Interviewer: The target is an ArsR family transcriptional regulator from Rhodobacterales, possibly just one domain of it, and the binder is a nanobody, numbered sequentially along its chain.

Target sequence: MSYRDFIAEHRRLFIMQLLSEIGGSASEDIVYQGVRQGFRPVKGVTRDVIRADLEWLHARHLLAFDWLEDTLLVVELTERGGYVVSGDIEVEGIKVPDARR

Starting nanobody: QVQLQESGGGLVQAGGSLRLSCAASGYSFSGASAGWYRQAPGKEREFVAAITGDDVTGYADSVKGRFTISRDNAKNTVYLQMNSLKPEDTAVYYCAALNEDSDDDDYWGQGTQVTVSS

Where do they meet?

Designer: Around the target's helical Tyr3, Phe6 and His10, and its loop residues Ser2, Pro41 and Lys95. Every structure and outcome here is computed, with a prediction model's interface score deciding each verdict in place of an assay.

Interviewer: The first step is p.Val56Gln/p.Asn99Arg. What happens?

Designer: Val56 in the binder's CDR2 rests against the target's Phe6, His10 and Lys95, while Asn99 in CDR3 grazes Lys43. The pair comes out behind in the prediction, with no reliable pose. Glutamine may be too long and polar here, or arginine may repel Lys43.

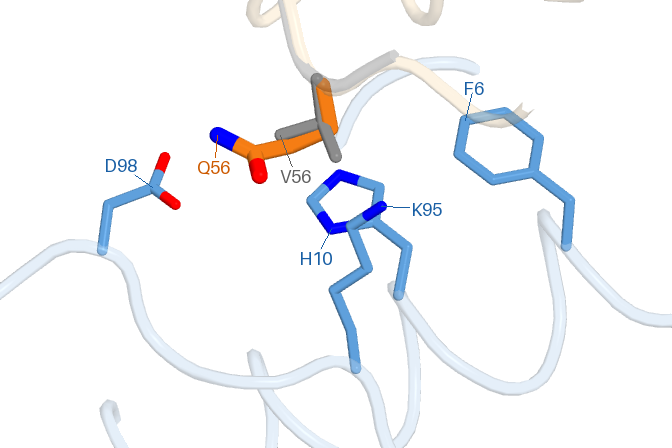
The p.Val56Gln change, overlaid on the earlier pose, near target Phe6, His10 and Lys95, with the old side chain gray, the new one orange and target residues blue. Here and below, any dashes link polar atoms that lie close in one sampled model; a bond that most other predictions lack is treated as absent in the text.

Interviewer: And p.Leu98Tyr/p.Asp101Tyr?

Designer: Both lie in CDR3, where Leu98 leans on the target's Tyr3 and Asp101 has no lasting contact. The predicted effect is roughly neutral, so the starting design stays. The pose is too uncertain to show what either ring does.

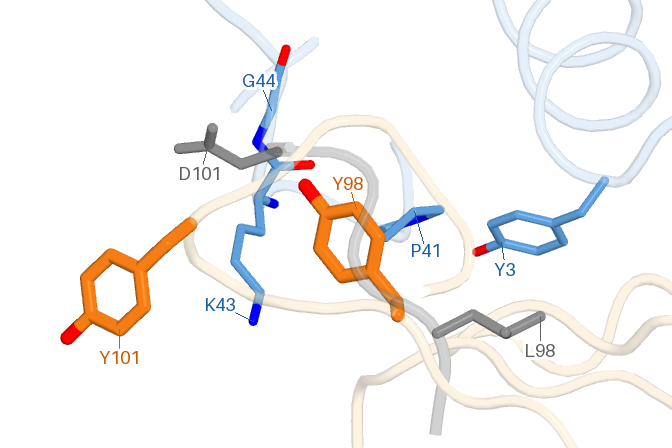
The p.Leu98Tyr/p.Asp101Tyr changes near target Tyr3, Pro41 and Lys43.

Interviewer: What about p.Gly31Pro/p.Gly58Glu?

Designer: Gly31 in CDR1 makes no regular contact, and Gly58 in CDR2 brushes the target's Met1 and Phe6. This variant is inferior by the score and cannot be placed confidently. Proline may restrict the loop, or glutamate may crowd Phe6.

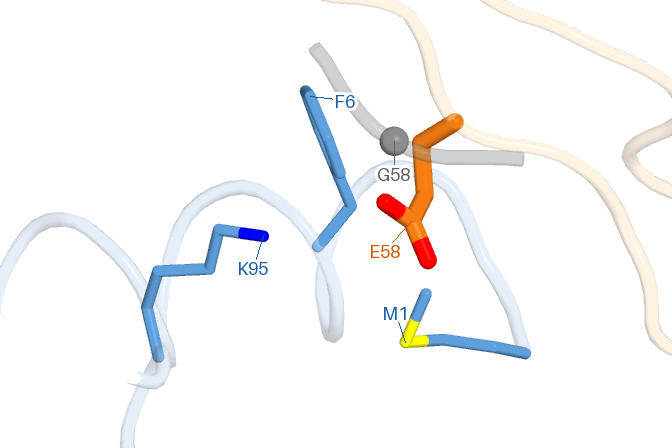
The p.Gly58Glu change near target Met1, Phe6 and Lys95.

Interviewer: What does p.Val56Ala do alone?

Designer: It trims the valine lying against the target's Phe6, His10 and Lys95. It is predicted to strengthen binding, and makes this the best design so far. Ala56 still meets His10, and the binder's Asp54 now rests on the target's Arg40. The smaller side chain probably lets CDR2 settle more snugly.

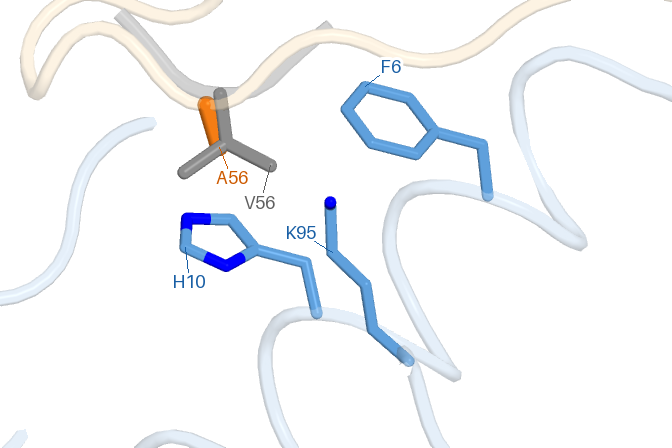
The p.Val56Ala change beside target Phe6, His10 and Lys95.

Interviewer: From there, p.Ser33Ile/p.Gly58Ser?

Designer: Ser33 in CDR1 skims the target's Tyr3 and Pro41, and Gly58 skims Phe6. The predicted effect is strongly negative, and no dependable pose emerges. Both changes add bulk, so either position may lack room.

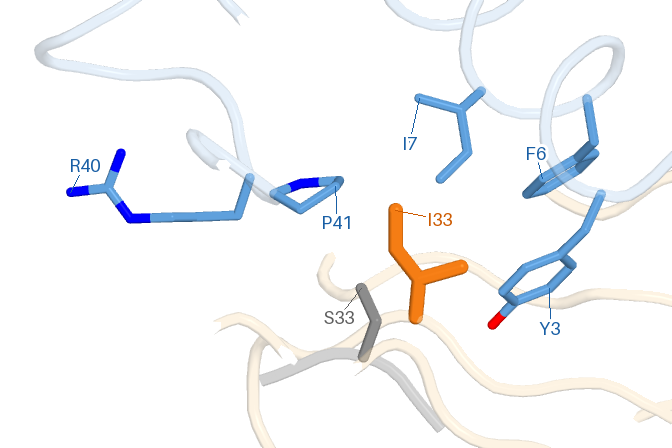
The p.Ser33Ile change among target Tyr3, Phe6, Ile7, Arg40 and Pro41.

Interviewer: How does p.Asp54Val/p.Ala56Asn fare?

Designer: Asp54 in CDR2 hydrogen-bonds to the target's His10 and the backbone of Arg40, and Ala56 touches His10. The variant comes out far behind in the prediction, its placement uncertain. Valine's side chain cannot form those bonds, though the larger asparagine at 56 may share the blame.

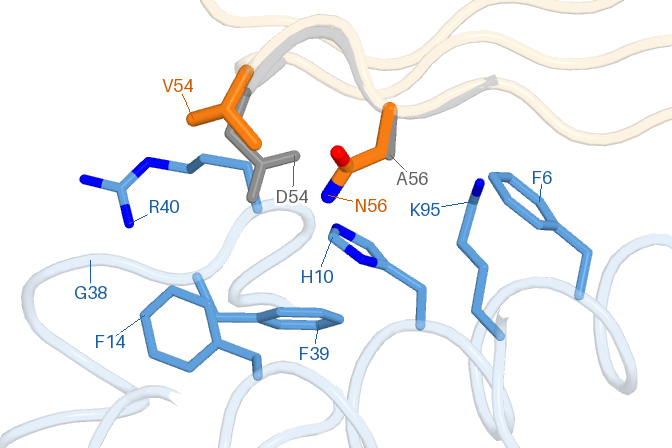
The p.Asp54Val/p.Ala56Asn changes, overlaid on the earlier pose, near target Phe6, His10 and Arg40.

Interviewer: Over in CDR3, p.Glu100Val/p.Asp101Gln?

Designer: Glu100 hydrogen-bonds to the target's Tyr3, lies against Pro41 and pairs backbone to backbone with Lys43. Asp101 only grazes Val42 and Lys43. This is predicted to weaken binding greatly, and leaves no trustworthy pose. Losing glutamate's polar reach may matter, as may removing two negative charges near a lysine.

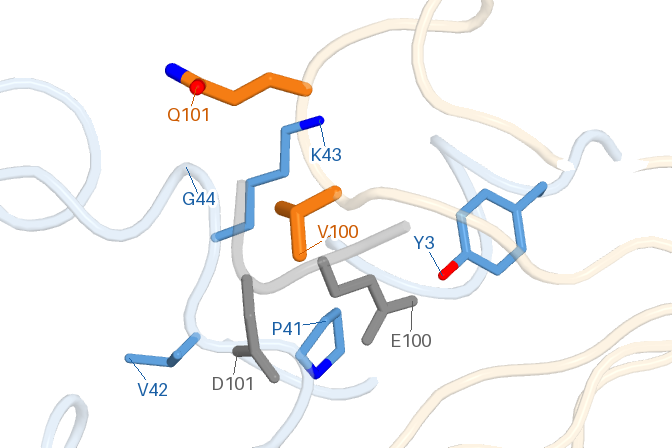
The p.Glu100Val/p.Asp101Gln changes, overlaid on the earlier pose, near target Tyr3, Pro41, Val42 and Lys43.

Interviewer: Suppose valine returns, in p.Ala56Val/p.Leu98Gln?

Designer: Ala56 sits against the target's His10 and Leu98 against Tyr3. By the score the result is far inferior, without a credible pose. It undoes a favorable trim, and polar glutamine may be a poor neighbor for Tyr3's ring.

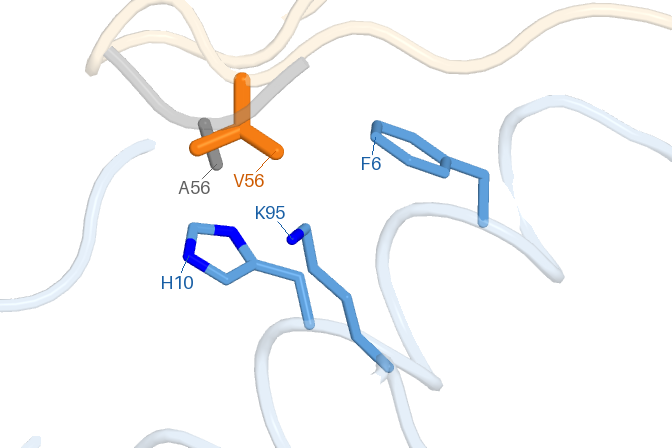
The p.Ala56Val change beside target Phe6, His10 and Lys95.

Interviewer: And p.Ala32Asn/p.Ser102Asp?

Designer: Ala32 in CDR1 has no consistent contact, while Ser102 in CDR3 makes a backbone hydrogen bond to the target's Lys43. The pair comes out ahead in the prediction and is carried forward. Neither new residue contacts the target steadily, and the binder's Thr57 loses a backbone bond to Lys95, so contacts don't explain the gain. Extra negative charge near Lys43 is one possibility.

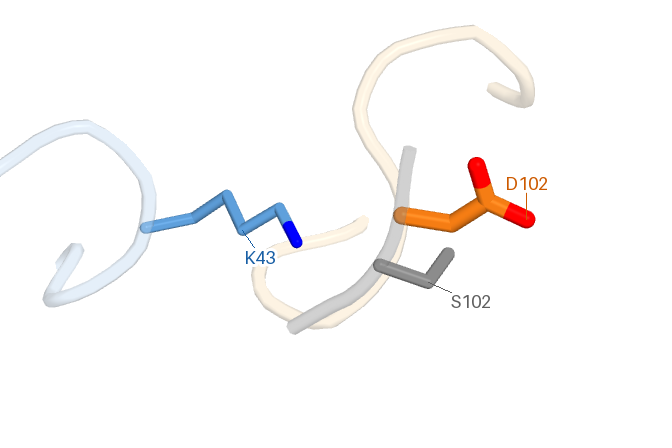
The p.Ser102Asp change near target Lys43.

Interviewer: On that design, p.Ala56Val/p.Leu98Pro?

Designer: Ala56 now touches the target's Phe6 and His10, and Leu98 still meets Tyr3. The predicted effect is sharply negative, with the pose unresolved. Valine may crowd the helix, or proline may reshape CDR3 unhelpfully; this step cannot separate them.

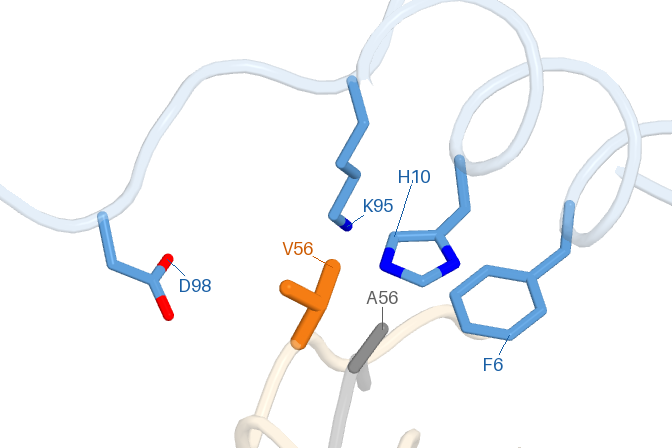
The p.Ala56Val change near target Phe6, His10, Lys95 and Asp98.

Interviewer: What of p.Asp54Gln/p.Thr57Phe?

Designer: Asp54 bonds to the target's His10 and rests on Arg40, while Thr57 in CDR2 lightly touches Phe6 and Lys95. The variant is much inferior by the score and has no convincing placement. Glutamine is longer than aspartate and uncharged, which could disrupt the His10 bond, but the bulky phenylalanine may also interfere.

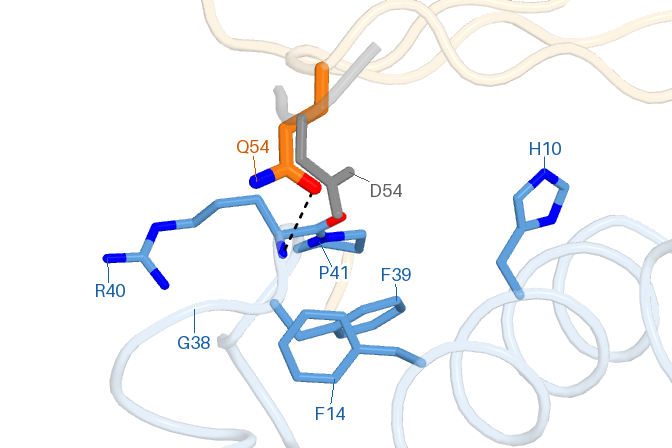
The p.Asp54Gln change near target His10, Phe14 and Arg40.

Interviewer: How about p.Ser33Ala/p.Leu98Pro?

Designer: Ser33 brushes the target's Tyr3 and Pro41, and Leu98 lies on Tyr3. The pair is predicted to strengthen binding, giving a new best design so far. Ala33 and Pro98 both nestle against Pro41. In CDR2, Gly53 gains a backbone-to-backbone bond with Arg40, Thr52 settles against His10, and Asp54 shifts its packing from Arg40 to His10. Compact nonpolar side chains probably suit Pro41's ring. Neither change earns sole credit, but proline at 98 is evidently acceptable in this company.

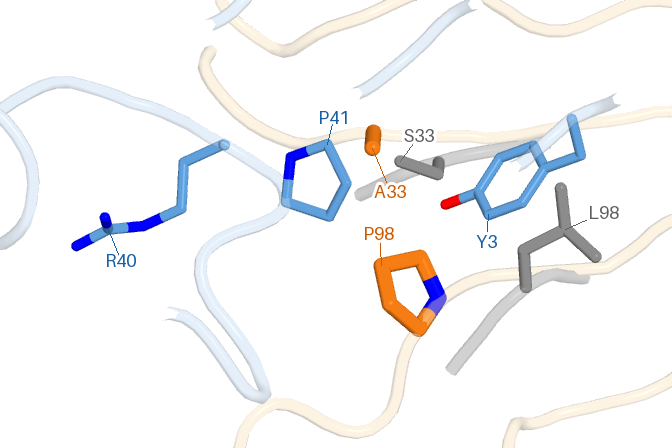
The p.Ser33Ala/p.Leu98Pro changes near target Tyr3, Arg40 and Pro41.

Interviewer: What does p.Asp54Asn do by itself?

Designer: Asp54 both hydrogen-bonds to the target's His10 and presses against it. The variant falls far behind in the prediction, with no reliable pose. Asparagine is nearly the same size but swaps an accepting oxygen for a donating amide group and loses the charge. That suggests the carboxylate itself matters beside His10 and Arg40.

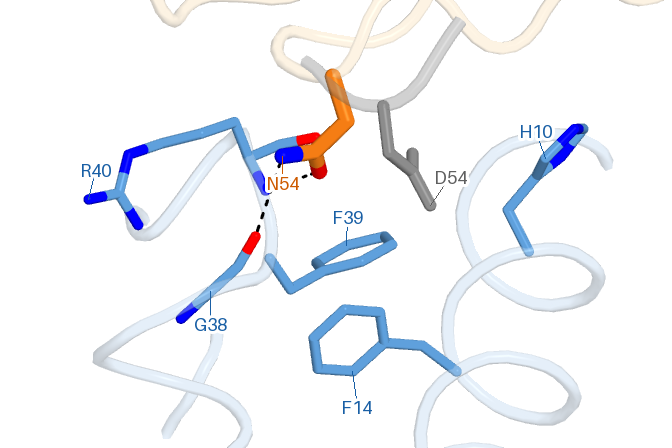
The p.Asp54Asn change near target His10, Phe14 and Arg40.

Interviewer: And p.Asp54His/p.Pro98Ile?

Designer: These replace the aspartate bonded to the target's His10 and the proline against Pro41. Binding is predicted to weaken greatly, and the placement is uncertain. Losing the carboxylate could be enough, so this says little about isoleucine.

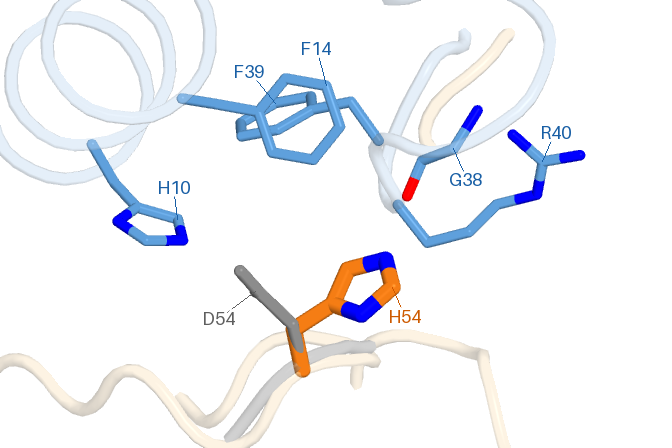
The p.Asp54His change, overlaid on the earlier pose, near target His10, Phe14 and Arg40.

Interviewer: What about reverting two positions, p.Ala56Val/p.Asp102Ser?

Designer: Ala56 contacts the target's Phe6 and His10, and Asp102 just reaches Lys43. The predicted effect is negative. Val56 touches Phe6, His10 and Lys95, and Ser102 grazes Lys43, but the binder's Asp54 stops packing against His10 and Asn99 loses its backbone bond to Lys43. Valine fits, yet may nudge its neighbors out of place, and the lost charge could contribute.

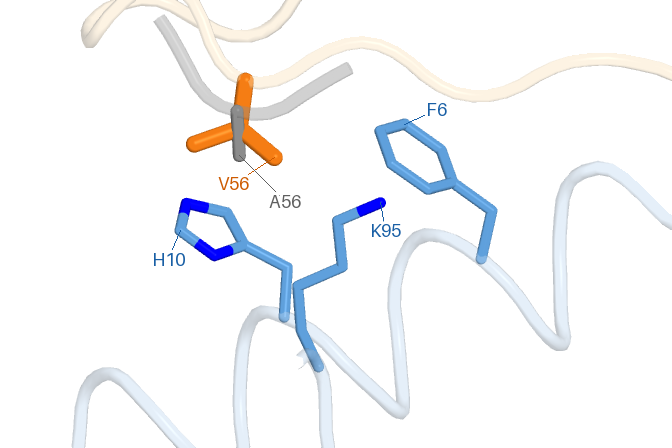
The p.Ala56Val change beside target Phe6, His10 and Lys95.

Interviewer: And p.Asn32Ala/p.Asp54Pro?

Designer: Asn32 makes glancing contact with the target's Arg40, and Asp54 holds His10. The variant is far inferior by the score, with no dependable pose. Proline removes the carboxylate and constrains the backbone, probably outweighing any effect at 32.

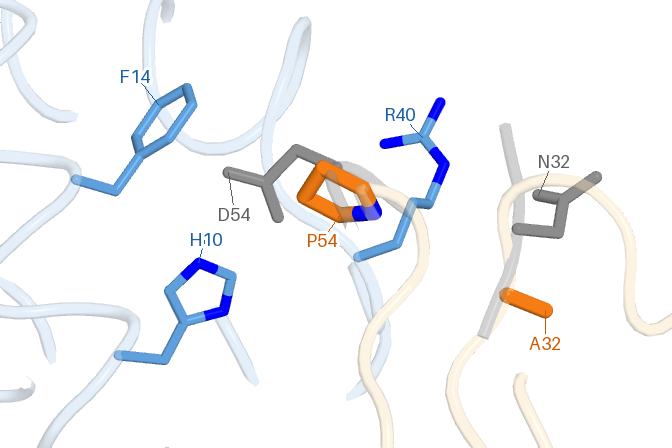
The p.Asn32Ala/p.Asp54Pro changes near target His10, Phe14 and Arg40.

Interviewer: Which design is best overall?

Designer: The one carrying p.Ala32Asn/p.Ser33Ala/p.Val56Ala/p.Leu98Pro/p.Ser102Asp. It comes out far ahead of the start in the prediction, with a moderately confident interface.

Final nanobody: QVQLQESGGGLVQAGGSLRLSCAASGYSFSGNAAGWYRQAPGKEREFVAAITGDDATGYADSVKGRFTISRDNAKNTVYLQMNSLKPEDTAVYYCAAPNEDDDDDDYWGQGTQVTVSS

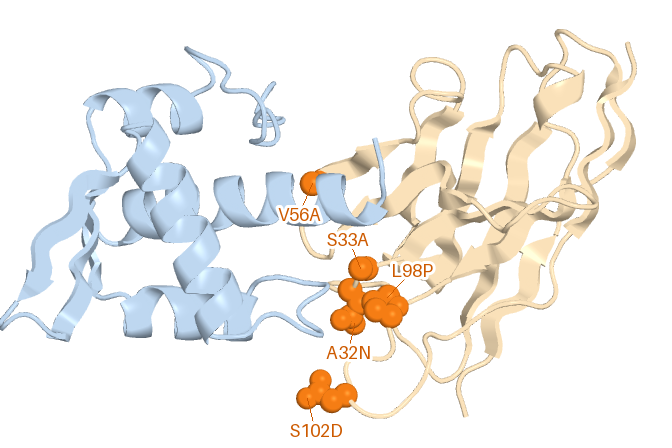
The whole final complex, with the target pale blue, the binder pale orange and side chains that differ from the start as orange spheres.

Interviewer: So what does this target want from a binder?

Designer: Along the target's helix, the predictions favor a close fit. The binder's Phe47 and Ala50 cover Tyr3, while Ala50, Thr52 and a small Ala56 meet Phe6. Position 54 calls for aspartate, bonded to His10: every variant replacing it falls far behind, even with asparagine alone.

At the target's loop, they favor compact nonpolar Ala33 and Pro98 together against Pro41, with Gly53 bonding to Arg40's backbone. They also favor an acidic CDR3, where Glu100 bonds to the backbone of Val42 and Lys43, and Asp106 forms a salt bridge with Lys43.

The predictions argue against losing the carboxylate at 54 or enlarging 56. More tentatively, since those changes came in pairs, they discourage added bulk at 33, 57 or 58, and making CDR3 less negative near Lys43.